The surface this binder covers on its target, a Thoeris ThsB TIR-like domain protein, consists of a helix and neighbouring loops, with exposed aromatic side chains among charged ones. All structures and binding effects here are model predictions, not experimental findings.

Target: MPTRKRLFVSFDYDNDETLKTFLIGQSKHDDTPFDVADASVKEHLTGDWQGKVRERIRRADVVCVLCGTRTHTANGVSIEYSIAKQLGKPLFLLKGYRDADCTRPKGAESEKMYNWTWENLKTLIHGGR

Starting 63-residue minibinder: MKKKLSKKEIKKVVILAMAEYARKNGGSGPSIKFIAKILKEFEKNGSPDEDEVEKKVIKILSQ

Computed backbone of the complex, before any changes:
């Protein structure tokens, strides 16, 4: 039986909600081997949003960073990336727009940014690199 | 009578329909330019419901 992976989707909440929505739309079929279980929320300067985000990432099997054109300025994404690394979570960066120059979150400058195709997405979610 | 969609809701339905179509046809990520082109088609057309938006997106994409 195929194992469905629980995906945490990290994205620039203020600029790139379109990317998250597009991923959800691609995943709406019964044969999809993953669930979008959690996603970035709007960060707050105060409060325990990082603790809540850490718990959501801990519950996920894998983290997908959707890279938009301003992701390097998205502090929430940089924090989510750092948390995933601290927890030892599998993680990959996906190029969000096929016709734009997409950027990496701060701290992830050496990470490979993968092209967004359905086959790449399935492989990456299940641990292939 | 089906609910008429706000401008924000139309955008969401457009993006979801494009993503589902892309999945069936190779599964690429989105194009910024193509999203803008499709959304412009809805600026003139009042307040459609969800089914009307989905049908029009599929028609545009299949041309």

The binder's first helix lies along the target's Thr18 to His29. The following binder loop, roughly residues 27 to 31, hydrogen-bonds to target Gln26, Arg98, Asp99, Trp116 and Trp118, and the second helix begins beside target Tyr97. Each candidate carries substitutions in the baseline, the best binder so far.

## Candidate 1: I15W, R23E

Following I15W and R23E, the predicted complex is far less stable, with no reliable placement of the binder. Ile15 had rested against target Thr18, Thr21 and Phe22, while Arg23 formed a salt bridge with target Asp31. Tryptophan may be too bulky and glutamate may repel Asp31; either could explain the loss.

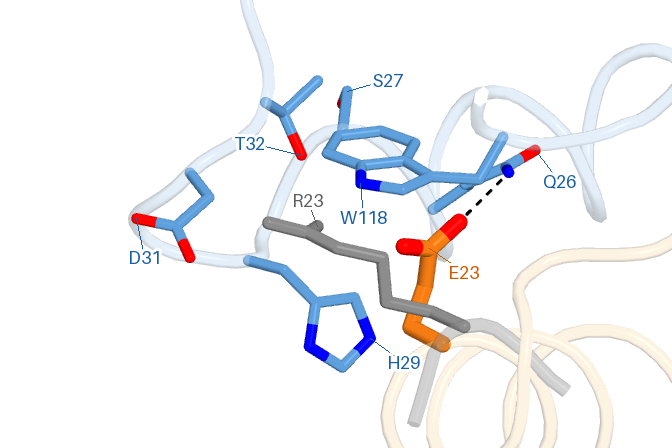
R23E near target Gln26, His29, Asp31 and Trp118, with the old side chain gray, the new one orange and target residues blue. Each close-up shows one of several predicted models, with close polar atoms joined by dashes; the text goes by what most predictions agree on, which may be fewer bonds.

## Candidate 2: E20W, A22F

The E20W, A22F variant is predicted to be strongly affinity-lowering. Glu20 only grazed the target, and tryptophan finds no lasting contact. Binder Ala22 sat against the target's Phe22, whereas the new ring meets target Gln26 and His29, suggesting that it cannot fit where the methyl group did.

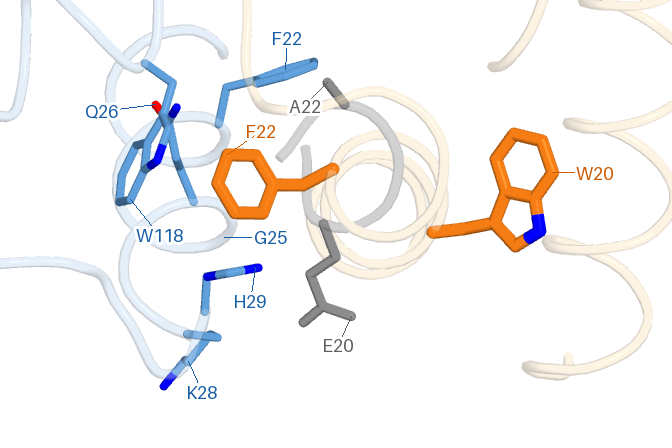
A22F and E20W with target Phe22, Gly25, Gln26 and His29.

## Candidate 3: M18R, A19L

For M18R with A19L, predicted binding is much lower, and no dependable binding mode emerges. Met18 brushed target Phe22, and Ala19 was tucked against target Phe22, Gly25 and Gln26. A glycine lets a neighbouring helix approach closely, so leucine may force the two helices apart, though the arginine could also contribute.

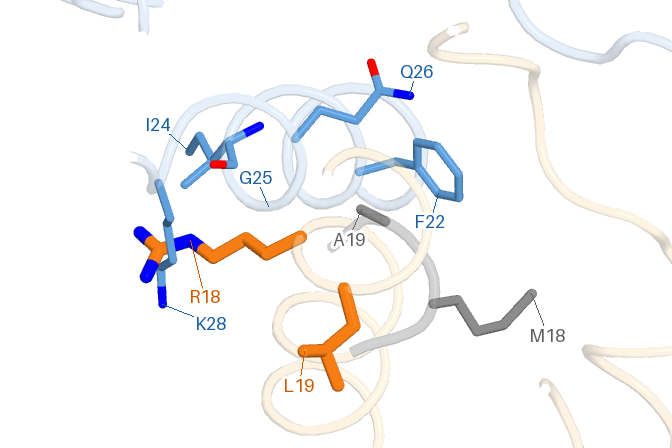
A19L and M18R, laid onto the earlier design's pose, with target Phe22, Gly25 and Gln26.

## Candidate 4: A19L, S28D

Due to A19L and S28D, the modelled interaction is severely undermined, again leaving the binder's position uncertain. Ser28 bonded to target Gln26 through its backbone, which aspartate could in principle still do. Leucine at 19 is shared with the previous candidate, making crowding there the likelier cause.

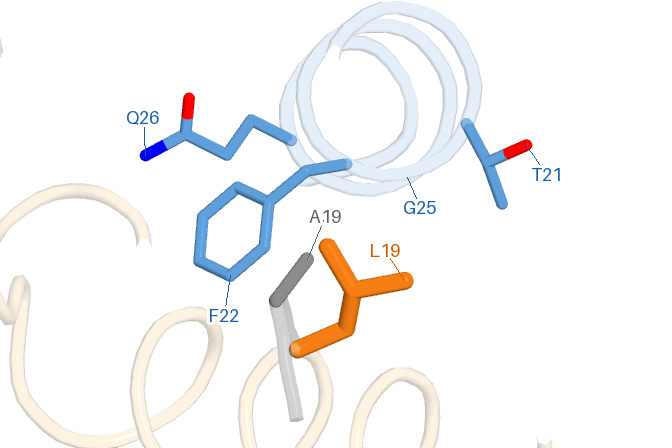
A19L facing target Thr21, Phe22, Gly25 and Gln26.

## Candidate 5: E20S, P30L

Following E20S and P30L, the computed complex is less stable. Position 20 remains marginal. Pro30 nestled among target Leu19, Phe22, Gly96 and Trp116. Leucine keeps the backbone bond to target Arg98 but trades Gly96 and Trp116 for Thr18 and Tyr97, and binder Ala22 loses target Phe22. The compact proline ring probably fits this hollow better.

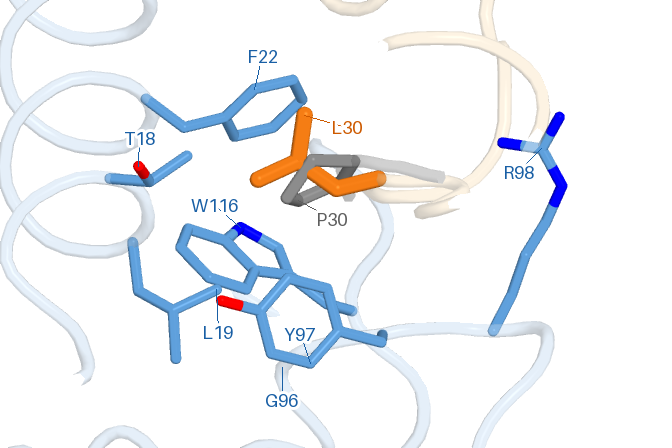
P30L among target Leu19, Phe22, Tyr97 and Trp116.

## Candidate 6: S28E, I32Q

The S28E, I32Q variant is predicted to be affinity-enhancing and becomes the baseline. Glu28 keeps the backbone bond to target Gln26 and adds a salt bridge to target Arg98. Gln32, like isoleucine, lies against target Tyr97 and bonds to Asp99 through its backbone. The charge pair is a plausible source of the gain, although neither substitution is tested alone.

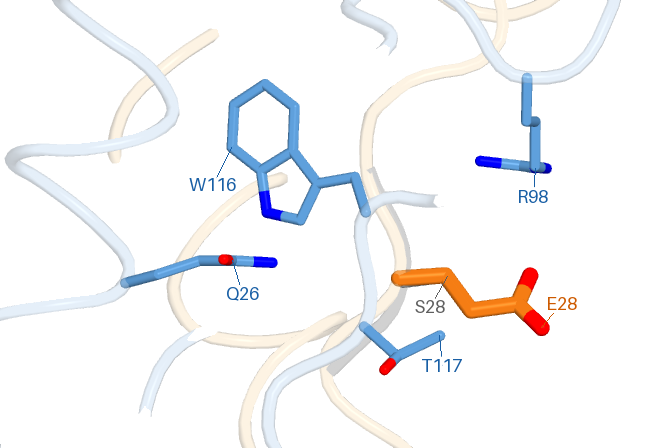
S28E beside target Gln26, Arg98 and Trp116.

## Candidate 7: A19G, K24R

For A19G with K24R, predicted binding is higher, and both are carried forward into the baseline. Gly19 touches the target more lightly than alanine did, while Arg24 settles against target His29, which lysine only skimmed. Binder Leu16 gains target Ile24 and Met18 gains target Phe22, although Glu28 loses its salt bridge. Removing the methyl group may let the helices sit closer, but arginine may share the credit.

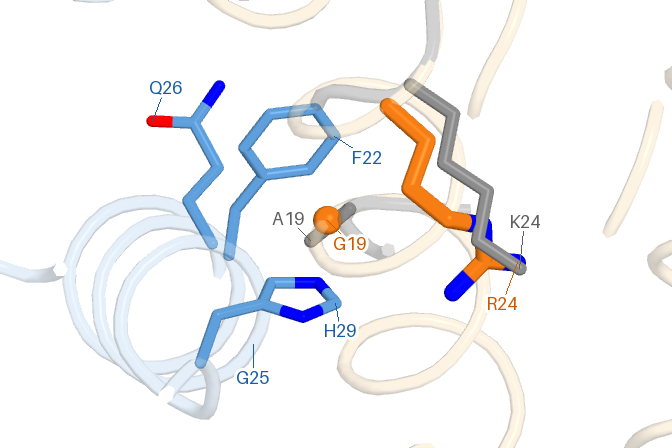
A19G and K24R with target Phe22, Gly25, Gln26 and His29.

## Candidate 8: K3R, E52D

Due to K3R and E52D, the predicted interaction is badly undermined. Both preserve charge, and neither position, in the opening loop or the third helix, holds a contact with the target before or after. Binder Ser31 stops leaning on target Arg98, but the contacts do not explain so large a drop.

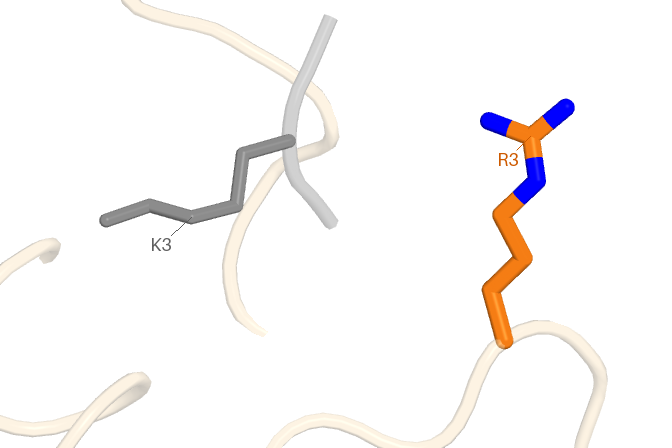
K3R, with the old binder laid onto the new pose and no target residue near enough to draw.

## Candidate 9: P30E, S31H

Following P30E and S31H, the modelled complex is far less stable and has no trustworthy arrangement. Glutamate would put a charge into the hydrophobic hollow that Pro30 filled. Histidine removes the small Ser31 side chain that hydrogen-bonded to target Asp99. Both could be costly.

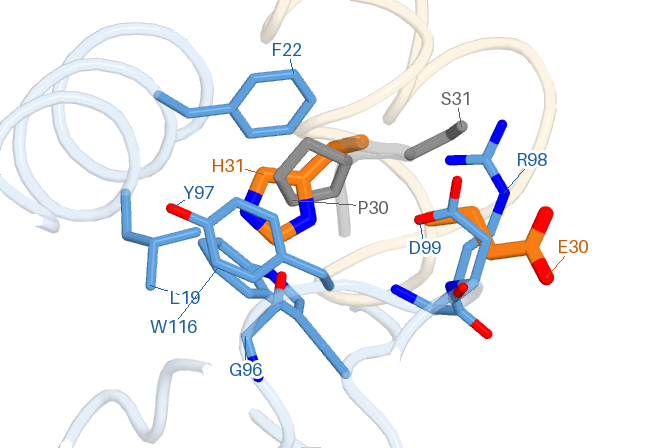
P30E and S31H, laid onto the earlier design's pose, with target Phe22, Arg98, Asp99 and Trp116.

## Candidate 10: K2N, A22S

The K2N, A22S variant is predicted to be affinity-preserving, so the baseline stays. Position 2 makes no lasting contact either way. Ser22 keeps alanine's contact with target Phe22 and adds a hydrogen bond to target Gln26, and the Glu28 salt bridge returns. A small polar residue seems to fit here, but extra bonds need not bring a net gain.

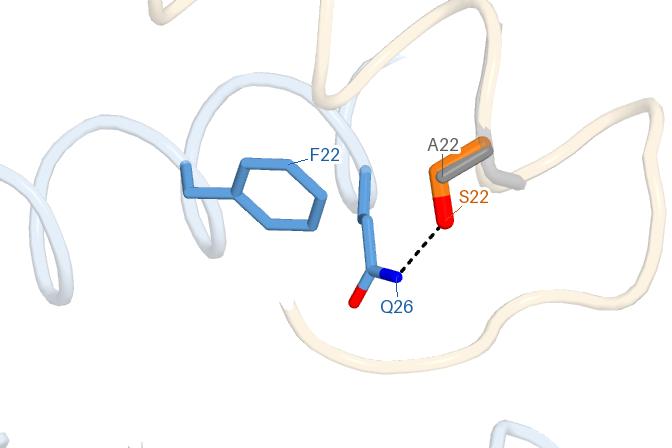
A22S beside target Phe22 and Gln26.

## Candidate 11: K12L, G29F

For K12L with G29F, predicted binding is much lower, with no convincing docked structure. Lys12 only brushed target Thr21, whereas Gly29 made backbone hydrogen bonds to target Arg98 and Trp116. Phenylalanine is the stronger suspect, since such close backbone pairing may leave no room for a ring.

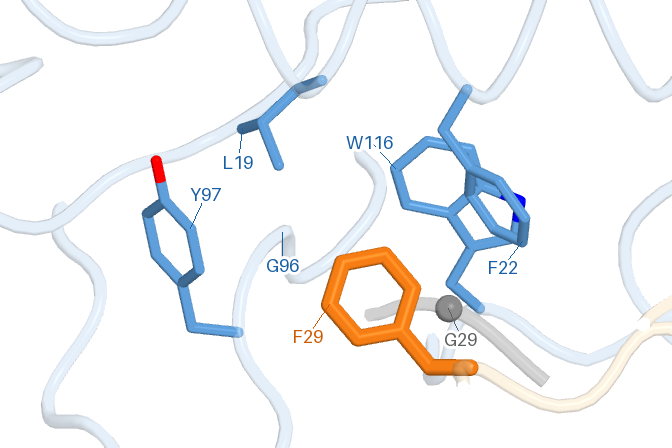
G29F near target Leu19, Phe22, Tyr97 and Trp116.

## Candidate 12: G19D, S31Q

Due to G19D and S31Q, the computed interaction is greatly undermined, and the binder cannot be placed with confidence. Aspartate brings bulk and charge to the narrow gap opposite target Gly25, echoing the leucine candidates. Glutamine may also be too long to reproduce Ser31's bond to target Asp99.

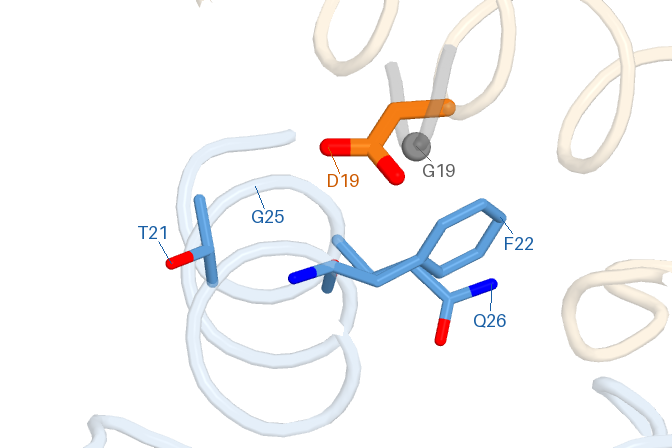
G19D facing target Phe22, Gly25 and Gln26.

## Candidate 13: R23N, G27L

Following R23N and G27L, the predicted complex is less stable. Arg23 reached across target Gln26, His29 and Trp118 and paired with Asp31; asparagine retains only His29. Leu27 keeps glycine's backbone bond to target Trp118 and adds side-chain contact with it, while Glu20 gains target Lys28. These additions apparently cannot offset losing the arginine.

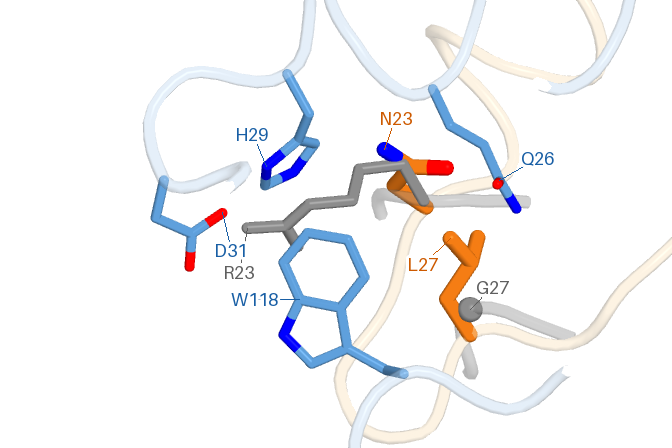
R23N and G27L with target Gln26, His29, Asp31 and Trp118.

## Candidate 14: E20S, F34R

The E20S, F34R variant is predicted to be affinity-preserving and is not carried forward. Ser20 hydrogen-bonds to target His29, which glutamate only grazed, and position 34 stays out of steady contact. Serine's apparent tolerance here suggests that P30L caused the loss in candidate 5.

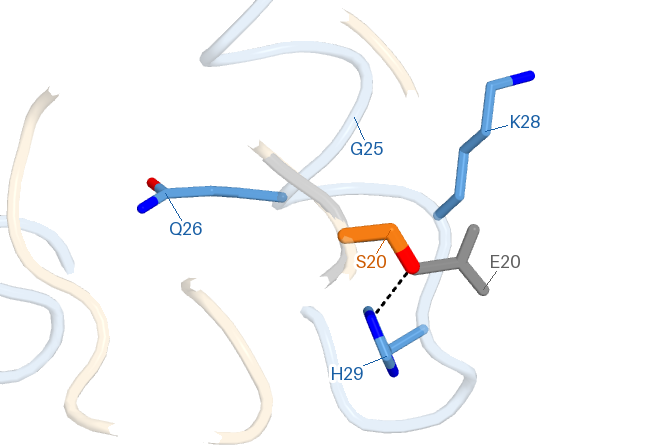
E20S near target Gly25, Lys28 and His29.

## Candidate 15: E20P, R23H

For E20P with R23H, predicted binding is much lower. His23 still touches target His29 and Trp118 but loses Gln26 and the Asp31 salt bridge. Pro20 contacts target Gly25, yet proline within a helix lacks a backbone hydrogen-bond donor and may distort it. The binder loop's contacts also shift, with Glu28 losing its bond to target Gln26.

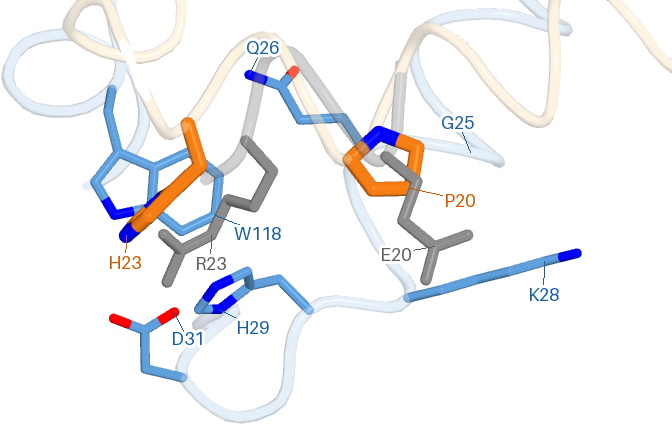
R23H and E20P with target Gly25, His29, Asp31 and Trp118.

## Candidate 16: A17T, Q32K

With A17T and Q32K, the modelled interaction is essentially undisturbed, and the baseline stays. Neither residue at 17 engages the target. Lys32 lies against target Tyr97 and bonds to Asp99 as glutamine did, probably because that bond uses the backbone and either side chain can cover the ring.

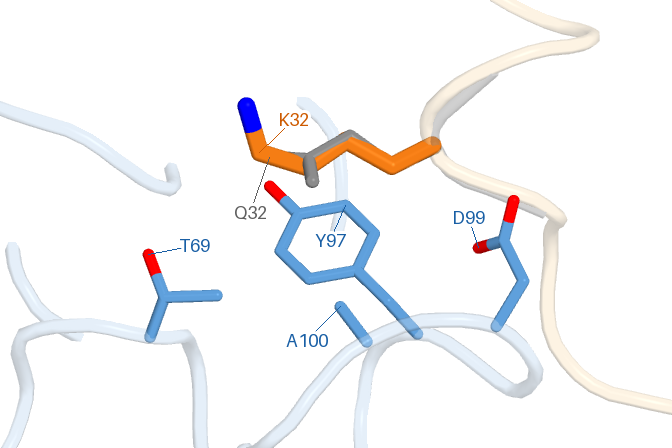
Q32K beside target Tyr97 and Asp99.

## Candidate 17: P30R, K33R

Following P30R and K33R, the predicted complex is far less stable. Arg30 keeps none of proline's contacts, and Arg33 loses the backbone bond to target Asp99. Binder residues 27 to 29 also lose their bonds to target Trp118, Gln26 and Arg98. A long, charged residue at 30 may dislodge the loop, though K33R is not tested separately.

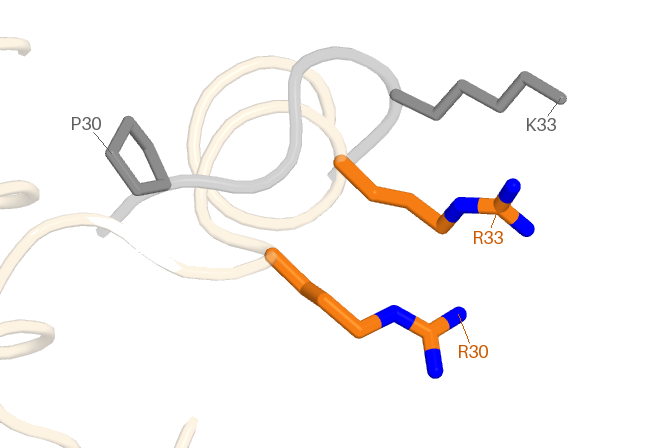
P30R and K33R, with the old binder laid onto the new pose and no target residue near enough to draw.

## What the target wants

The best design is candidate 7, carrying A19G, K24R, S28E and I32Q. It is predicted to bind far better than the start, with a confidently modelled interface.

Final binder: MKKKLSKKEIKKVVILAMGEYARRNGGEGPSQKFIAKILKEFEKNGSPDEDEVEKKVIKILSQ

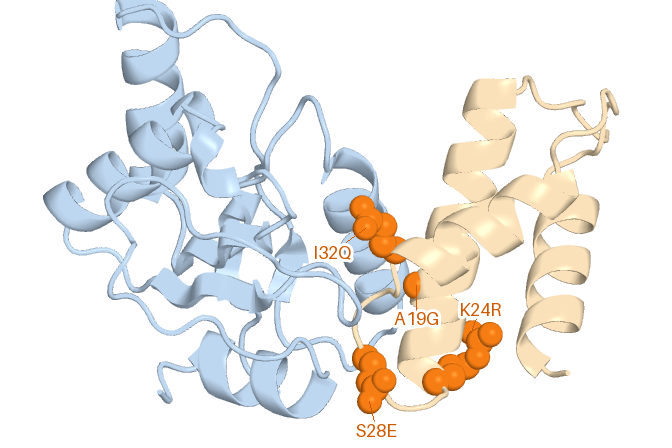
The final complex, with the target pale blue, the binder pale orange and side chains that differ from the start as orange spheres.

Because substitutions came in pairs, individual preferences remain inferences. The predictions favor a close-fitting first helix, with hydrophobic Ile15, Leu16 and Met18 against the target's helix, glycine at 19, and alanine or serine at 22. They favor Arg23, long and positive enough to pair with target Asp31, and Arg24 against target His29.

In the binder loop, they favor Gly29 for backbone pairing, Pro30 among target Leu19, Phe22 and Trp116, and Ser31 beside target Asp99. Glutamate suits position 28, although its salt bridge comes and goes, and position 32 accepts glutamine or lysine against target Tyr97. The models argue against bulk at 19, 22 and 29, charge at 19 or 30, and any loss of Arg23 or Pro30.